User: The target is a putative aminopeptidase protein from Gammaproteobacteria, and the binder is a nanobody.

Target sequence: MEEKTIVPDNYPELRLVCWHRDPKKPITEEQAFGIYERNWRYIDTEKLSGSEKALINRLTKQYGSGVING

Starting design: QVQLQESGGGLVQAGGSLRLSCAVSGSLSSLGGVGWYRQAPGKQREFVASIRSDGGTLYRDSVKGRFTISRDNAKNTVYLQMNSLKPEDTAVYYCNAIKEYDDDEDNYDPYWGQGTQVTVSS

Computed backbone of the complex, before any changes:
């Protein structure tokens, strides 16, 4: 089963907290979760789009212990 | 060890302009990039703009078209030109540096300056 990747440029908050990377360059789902977790304090969870909320919820289930919930 | 010093903040009327400077001690060329964040009273610190070592820039949508980030490697300084300022831009502005481009270290703390106050009156 191939590893799924995330393109940060497709997600408004992820692309900003990933600013040290090229936002068009794919990252793994595990990397995306780590970036969200480390930068959670900079993310306005009330303004997340539905698709980004869904991504965060899925990543949190798969890679987190339920620590990140929007 | 990298040290950052912000300057250029102040009081300005709505519609006005300010240029912030982030002076970087040591080796700006060895950094992955420099970014600007801001924090209004009672709110979370938020990303504003960044410039990477390869020249790539990013802007939060609310400032895009009004703010321009640039870099002067000879002076080891990053600038944030802020035009068409609005009262909602009022905040302490912090510059932030990342030591390695594309580094994904869980325990890595970026380097932060002490902040410079920007106040935009209506």
């Amino acid at each position: 089963m191939e590893e799924k990747t995330i393109v940060p440029d497709n997600y408004p908050e992820l692309r900003l907290v990933c600013w040290h990377r090229d936002p068009k360059k794919p990252i793994t789902e595990e990397q995306a979760f780590g970036i969200y977790e480390r930068n959670w304090r900079y993310i306005d969870t009330e303004k997340l789009s539905g698709s980004e909320k869904a991504l965060i919820n899925r990543l949190t289930k798969q890679y987190g212990s339920g620590v990140i919930n929007g | 060890q990298v040290q950052l010093q912000e300057s250029g903040g102040g009081l300005v009327q709505a519609g006005g302009s300010l240029r912030l400077s982030c002076a970087v001690s040591g080796s700006l060329s060895s950094l992955g990039g420099v970014g600007w964040y801001r924090q209004a009273p009672g709110k979370q610190r938020e990303f504003v703009a960044s410039i990477r070592s390869d020249g790539g820039t990013l802007y939060r949508d609310s400032v895009k078209g009004r703010f321009t980030i640039s870099r002067d490697n000879a002076k080891n300084t990053v600038y944030l030109q802020m035009n068409s300022l609005k009262p909602e831009d009022t905040a302490v502005y912090y510059c932030n540096a990342i030591k390695e481009y594309d580094d994904d270290e869980d325990n890595y703390d970026p380097y932060w300056g002490q902040g410079t106050q920007v106040t935009v009156s209506s």

How does the nanobody sit on the target?

Reply: It gathers around target Trp19, which meets binder Phe47, Ser50, Leu58 and Ile98 and hydrogen bonds to binder Tyr37. Arg52 in the binder's CDR2 loop and Tyr101 in CDR3 lie against target His20 and Arg21. The framework covers target Leu16 and Tyr42, while salt bridges join binder Arg60 to target Glu13 and binder Asp106 to target Arg38.

All structures and binding effects here come from computed complexes and assessments of their interfaces, with nothing measured. Numbering runs sequentially along each chain, without an antibody scheme.

User: What does Leu58Ile in CDR2 do?

Reply: Predicted binding is about the same, so the starting design remains the parent, the one that further substitutions build on. Isoleucine keeps the contact with target Trp19 and adds target Pro23. Meanwhile, target Arg38 trades its salt bridge with binder Asp106 for contact with binder Glu105, including a backbone hydrogen bond. These changes may offset each other.

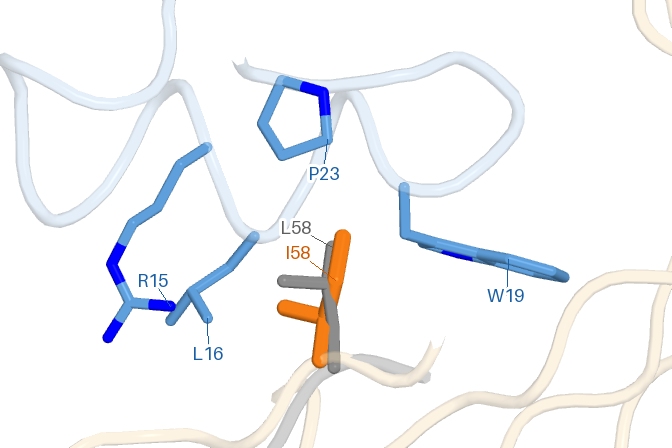
Leu58Ile, with the old side chain gray, the new one orange, and target Arg15, Leu16, Trp19 and Pro23 blue. Each close-up shows one of several predicted models, with close polar atoms joined by dashes; the text goes by what most predictions agree on, which may be fewer bonds.

User: What about Gly35Ser/Asp103Glu?

Reply: The modelled interaction gets stronger, and this design becomes the parent. In CDR1, Ser35 rests against target Trp19, which glycine only grazes. In CDR3, Glu103 turns a marginal contact with target Arg21 into a salt bridge and a backbone hydrogen bond, plausibly through its longer reach. Either substitution could be responsible.

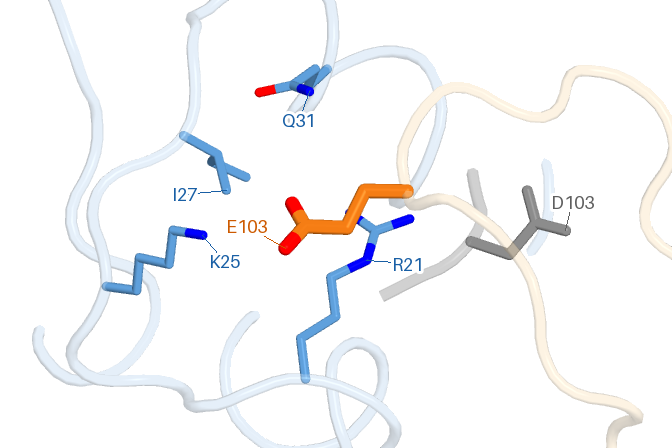
Asp103Glu beside target Arg21, Lys25, Ile27 and Gln31.

User: And Arg52Tyr in CDR2?

Reply: The predicted effect is strongly negative. Arg52 lies along target Trp19, His20 and Arg21, hydrogen bonding to the backbone of the last. With tyrosine, the nanobody cannot be placed reliably. A rigid ring may be unable to follow the path of the flexible arginine.

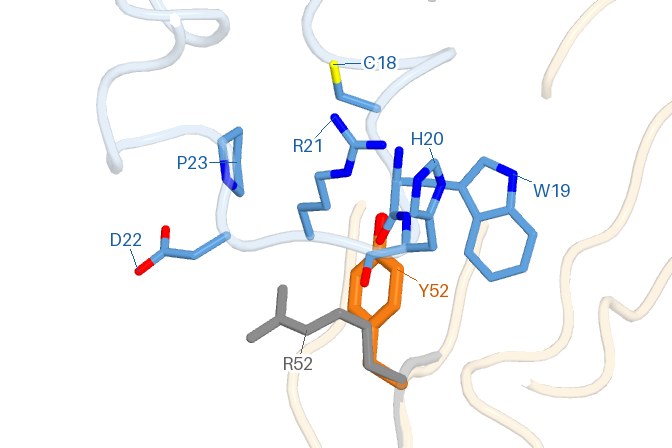
Arg52Tyr laid onto the parent's pose, near target Trp19, His20 and Arg21.

User: How does Asn96Phe, at the base of CDR3, fare?

Reply: It is a poorer predicted binder and is dropped. Phenylalanine leans on target Trp19, which asparagine hardly reaches, so the contacts do not explain the loss.

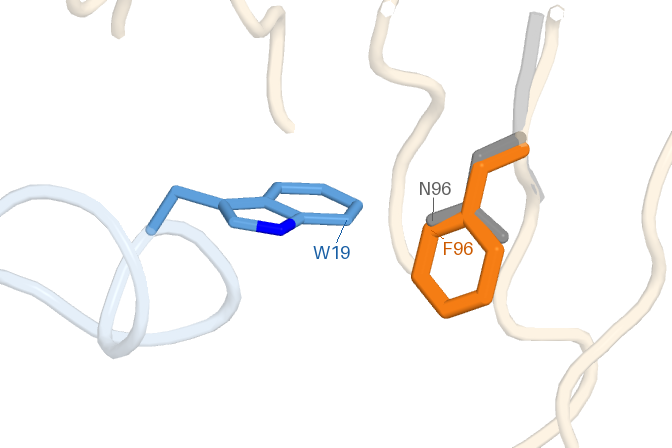
Asn96Phe with target Trp19.

User: What happens with Ser50Thr in CDR2?

Reply: The design is predicted to bind much more weakly. Ser50 sits directly against target Trp19, and the threonine version yields no dependable complex. Its extra methyl group may be hard to accommodate in these surroundings.

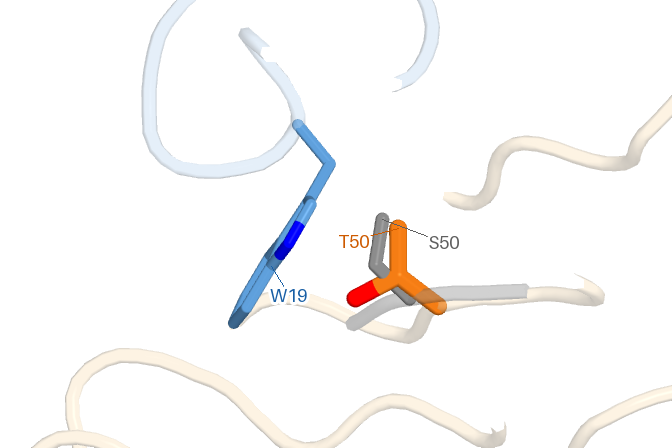
Ser50Thr next to target Trp19.

User: And Glu100Tyr in CDR3?

Reply: This is a better predicted binder, and it takes over as parent. Glu100 has no consistent partner, whereas Tyr100 hydrogen bonds to target His20, including its backbone. Binder Glu105 also gains a salt bridge with target Arg21, and binder Asp106 a hydrogen bond to target Gln31. The tyrosine may help seat the whole loop.

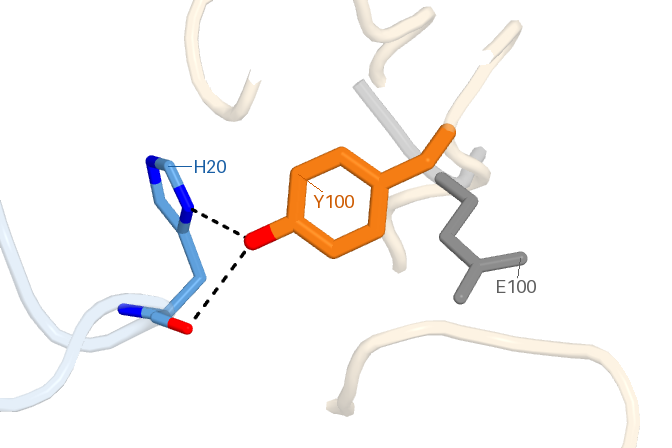
Glu100Tyr alongside target His20.

User: What does Gly33Val/Tyr100Asn do?

Reply: The modelled interaction gets far weaker, with no trustworthy placement. Asparagine may be too short to reproduce the tyrosine's bonds to target His20, and valine adds bulk in CDR1 where Gly33 skims target Trp19. Their effects cannot be separated.

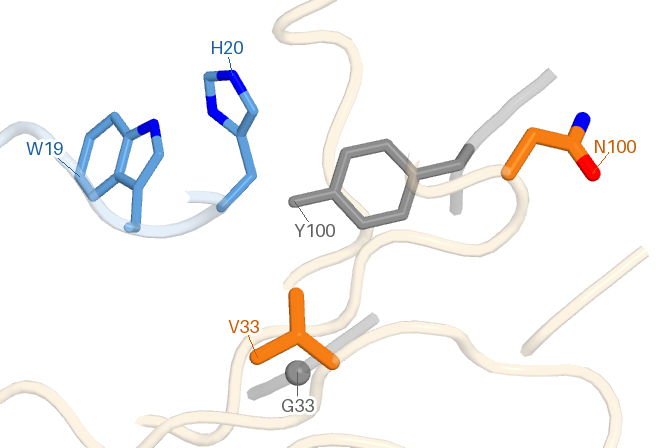
Gly33Val/Tyr100Asn with target Trp19 and His20.

User: What about going back with Ser35Gly?

Reply: The predicted effect is neutral, and the parent keeps Ser35. Glycine gives up most of the contact with target Trp19 at no evident cost. This hints that Asp103Glu matters more in the earlier pair, although Tyr100 has since changed the setting.

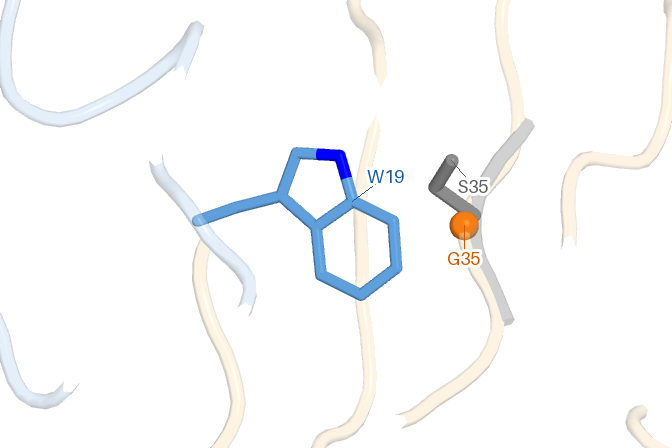
Ser35Gly beside target Trp19.

User: How does Val34Phe/Ile98Val compare?

Reply: It is predicted to bind more tightly, and both substitutions enter the parent. Position 34 in CDR1 only brushes target Trp19 with either residue, and the smaller Val98 in CDR3 retains the contacts with target Trp19 and His20. What is new is a hydrogen bond from binder Ser35 to target Trp19, so the pair may work indirectly by adjusting how that ring sits.

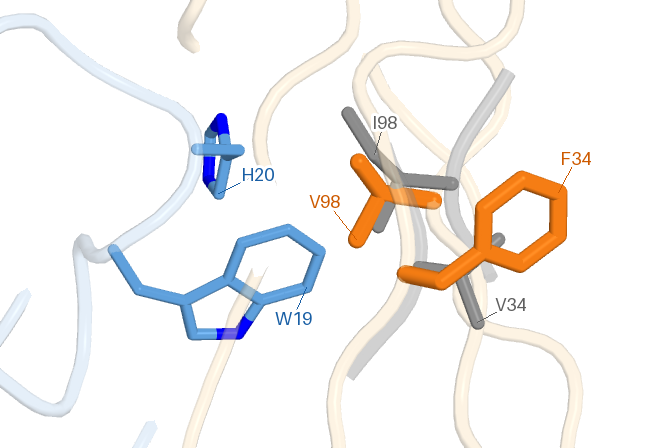
Val34Phe/Ile98Val near target Trp19 and His20.

User: And Lys99Arg/Glu105Tyr, both in CDR3?

Reply: That design is a much poorer predicted binder. Neither residue at 99 engages the target steadily. Tyr105 lies against target His20 and Arg21 but cannot replace the glutamate's salt bridge to that arginine. Binder Asp106 loses its own bridge there, and the Ser35 hydrogen bond goes too. Lost charge pairing is a plausible contributor.

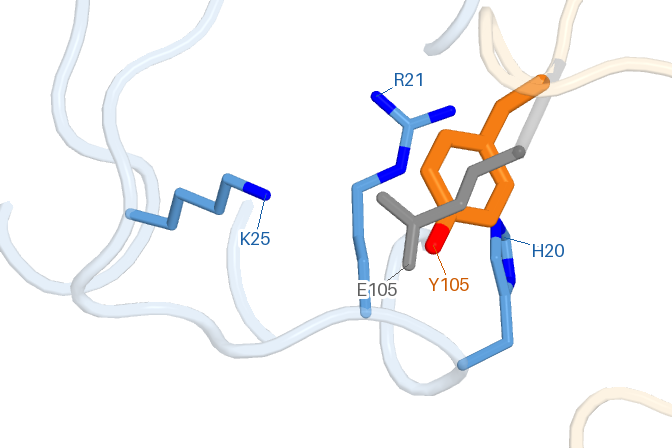
Glu105Tyr with target His20, Arg21 and Lys25.

User: What comes of Ser35Ala/Ser50Thr?

Reply: The modelled interaction gets weaker. Both new residues touch target Trp19, but alanine has no hydroxyl, and the tryptophan hydrogen bonds to binder Tyr37 instead and loses contact with binder Leu58. Thr50 does fit into a complex here, so its earlier trouble seems to depend partly on its neighbours.

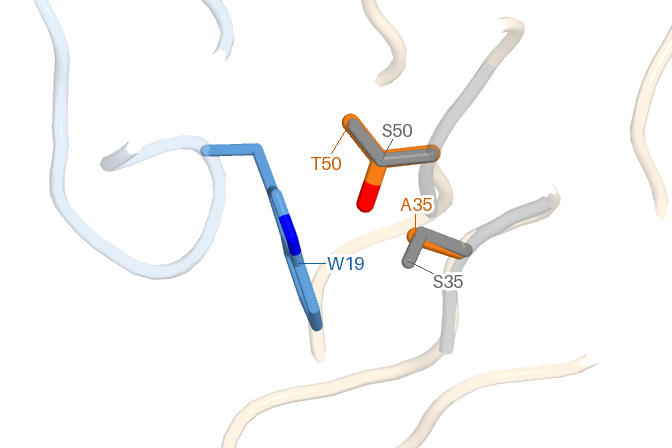
Ser35Ala/Ser50Thr around target Trp19.

User: What about Phe34Leu/Tyr100Ser?

Reply: Predicted binding falls sharply. Leu34 stays peripheral to target Trp19, while Ser100 loses the tyrosine's hold on target His20, which also parts from binder Val98. Target Trp19 loses its contact with binder Arg52 and switches its hydrogen bond from Ser35 to Tyr37. New backbone hydrogen bonds involving target Arg21 do not compensate. Serine probably lacks the reach, though Leu34 may share the blame.

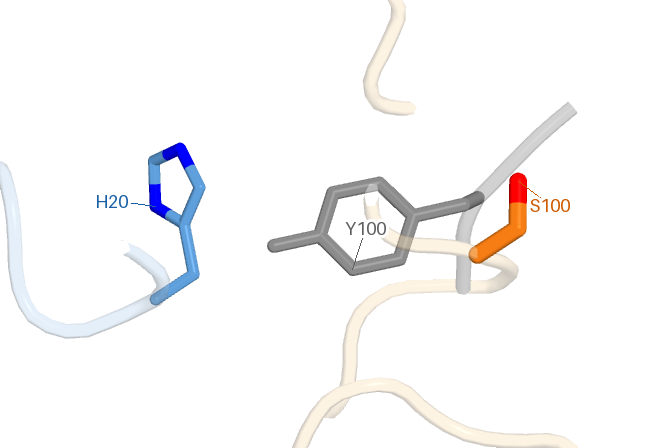
Tyr100Ser next to target His20.

User: And Arg52Gln/Tyr100Phe?

Reply: The predicted effect is large and negative. Gln52 scarcely reaches target Trp19, His20 and Arg21, the stretch that arginine covers. Phe100 still meets target His20 but has no hydroxyl to bond with it, and the hydrogen bond to target Trp19 again passes from binder Ser35 to Tyr37. Both substitutions remove something, so neither can be singled out.

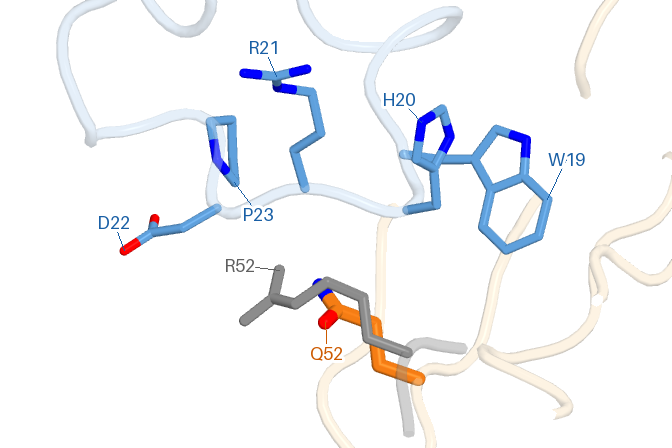
Arg52Gln beside the target stretch from Trp19 to Pro23.

User: What does Glu105Tyr do alone?

Reply: It is predicted to bind far more weakly, so this loss does not require Lys99Arg. Tyrosine keeps contact with target Arg21 and adds a backbone hydrogen bond, but the salt bridge disappears. So do binder Ser35's bond to target Trp19 and binder Val98's contact with target His20, suggesting a disturbance that spreads beyond the substituted site.

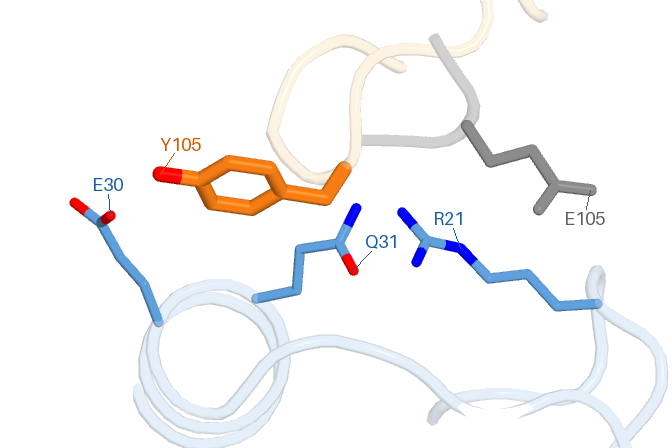
Glu105Tyr with the parent laid onto the new pose, showing target Arg21, Glu30 and Gln31.

User: How does Ser35Asn/Arg52Gly fare?

Reply: It is a far poorer predicted binder, and its position on the target is uncertain. Glycine removes the side chain spanning target Trp19 to Arg21, while asparagine puts a larger group beside that tryptophan. Either could unsettle the interface.

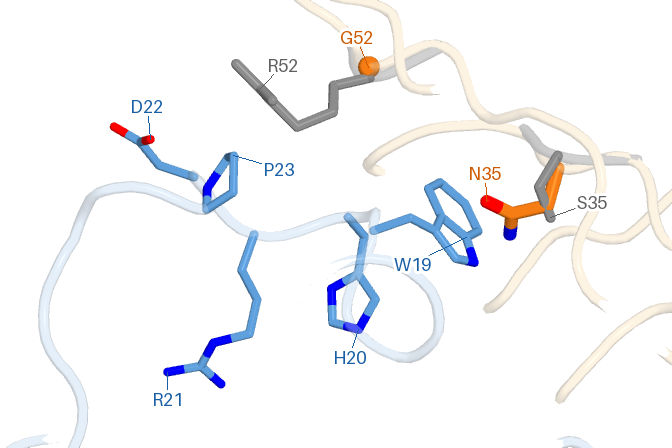
Ser35Asn/Arg52Gly laid onto the parent's pose, with target Trp19, His20 and Arg21.

User: And Glu105Lys/Asp106Glu in CDR3?

Reply: The predicted effect is negative. Glu106 preserves the salt bridge to target Arg21 and the hydrogen bond to target Gln31. Lys105, however, has little contact with that arginine, as expected for like charges, and binder Ser35 loses its hydrogen bond. The drop is smaller than with Glu105Tyr, so charge is probably only part of the story at 105.

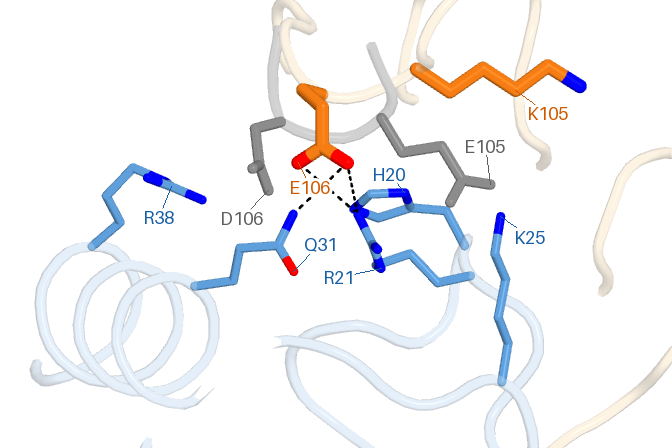
Glu105Lys/Asp106Glu among target His20, Arg21, Lys25, Gln31 and Arg38.

User: What happens with Val98Pro?

Reply: The modelled interaction gets much weaker. Proline stays against target Trp19 but leaves target His20, which also loses its hydrogen bond with binder Tyr100. Target Trp19 loses the Ser35 bond and its contact with binder Arg52. Proline restricts the backbone and lacks an amide hydrogen, so it may reshape the start of CDR3.

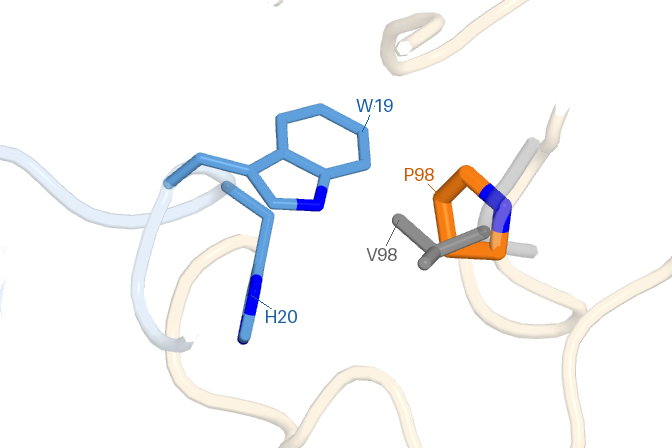
Val98Pro near target Trp19 and His20.

User: What about Ser35Ile?

Reply: Predicted binding is greatly weakened, and no convincing complex emerges. Isoleucine replaces the hydroxyl that bonds to target Trp19 with a bulky, branched group, which probably crowds the ring.

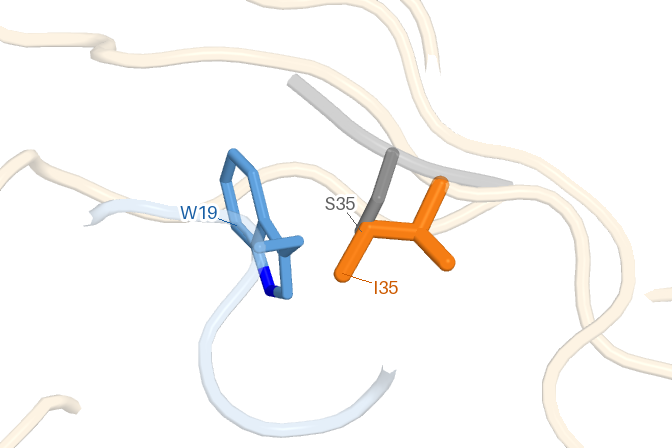
Ser35Ile with target Trp19.

User: And Phe34Val/Ser35Gly, restoring the original CDR1?

Reply: This design is predicted to bind much more weakly. Both restored residues make only glancing contact with target Trp19, which bonds to binder Tyr37 in place of Ser35 and loses touch with binder Arg52. The design differs from the earlier, neutral Ser35Gly design only in having Val98. That suggests the valine needs Phe34, Ser35 or both alongside it.

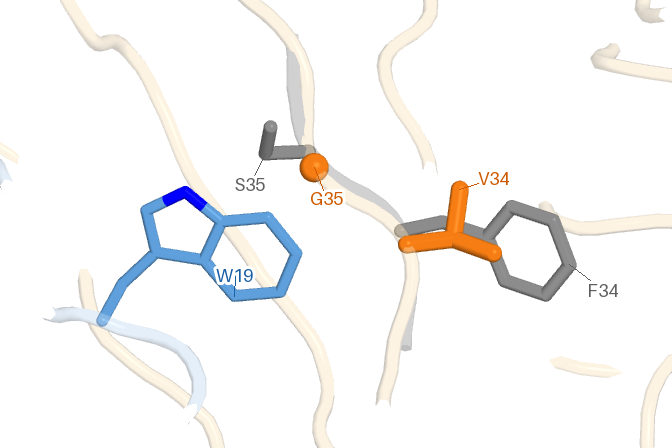
Phe34Val/Ser35Gly beside target Trp19.

User: Which design comes out best overall?

Reply: The one carrying Val34Phe/Gly35Ser/Ile98Val/Glu100Tyr/Asp103Glu. It is a far better predicted binder than the starting design, and its interface is modelled with confidence.

Final sequence: QVQLQESGGGLVQAGGSLRLSCAVSGSLSSLGGFSWYRQAPGKQREFVASIRSDGGTLYRDSVKGRFTISRDNAKNTVYLQMNSLKPEDTAVYYCNAVKYYDEDEDNYDPYWGQGTQVTVSS

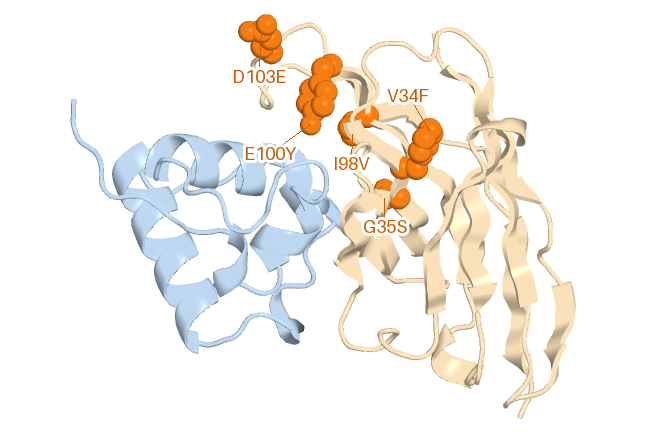
The whole final complex, with the target pale blue, the binder pale orange and the side chains that differ from the start as orange spheres.

User: What does this target want from a binder?

Reply: The predictions favor a close fit around target Trp19, His20 and Arg21. Beside the tryptophan, they prefer small serines at binder positions 35 and 50, with the former offering a hydrogen bond, and Phe34 together with Val98. Position 58 accepts leucine or isoleucine. Binder Arg52 supplies a long, flexible side chain across this target stretch.

At target His20, they favor binder Tyr100, which offers both a ring and a hydroxyl. At target Arg21, they favor acidic side chains, here binder Glu105 and Asp106. Glu103 is carried along, although it is not among the final contacts.

The framework completes the modelled interface: Tyr37, Arg45 and Trp112 meet target Tyr42, Phe47 covers target Leu16 and Trp19, and Gln44 bonds to the target backbone. Binder Arg60 and Asp61 pair with target Glu13 and Arg15 respectively. Alternatives at these positions are untested.

The predictions argue against extra bulk at binder positions 35, 50 and 96, proline at 98, replacing Arg52 or Tyr100, and removing the acid at 105. Some of that evidence comes from paired substitutions, and the residues around target Trp19 appear to depend on one another, so they are best judged together.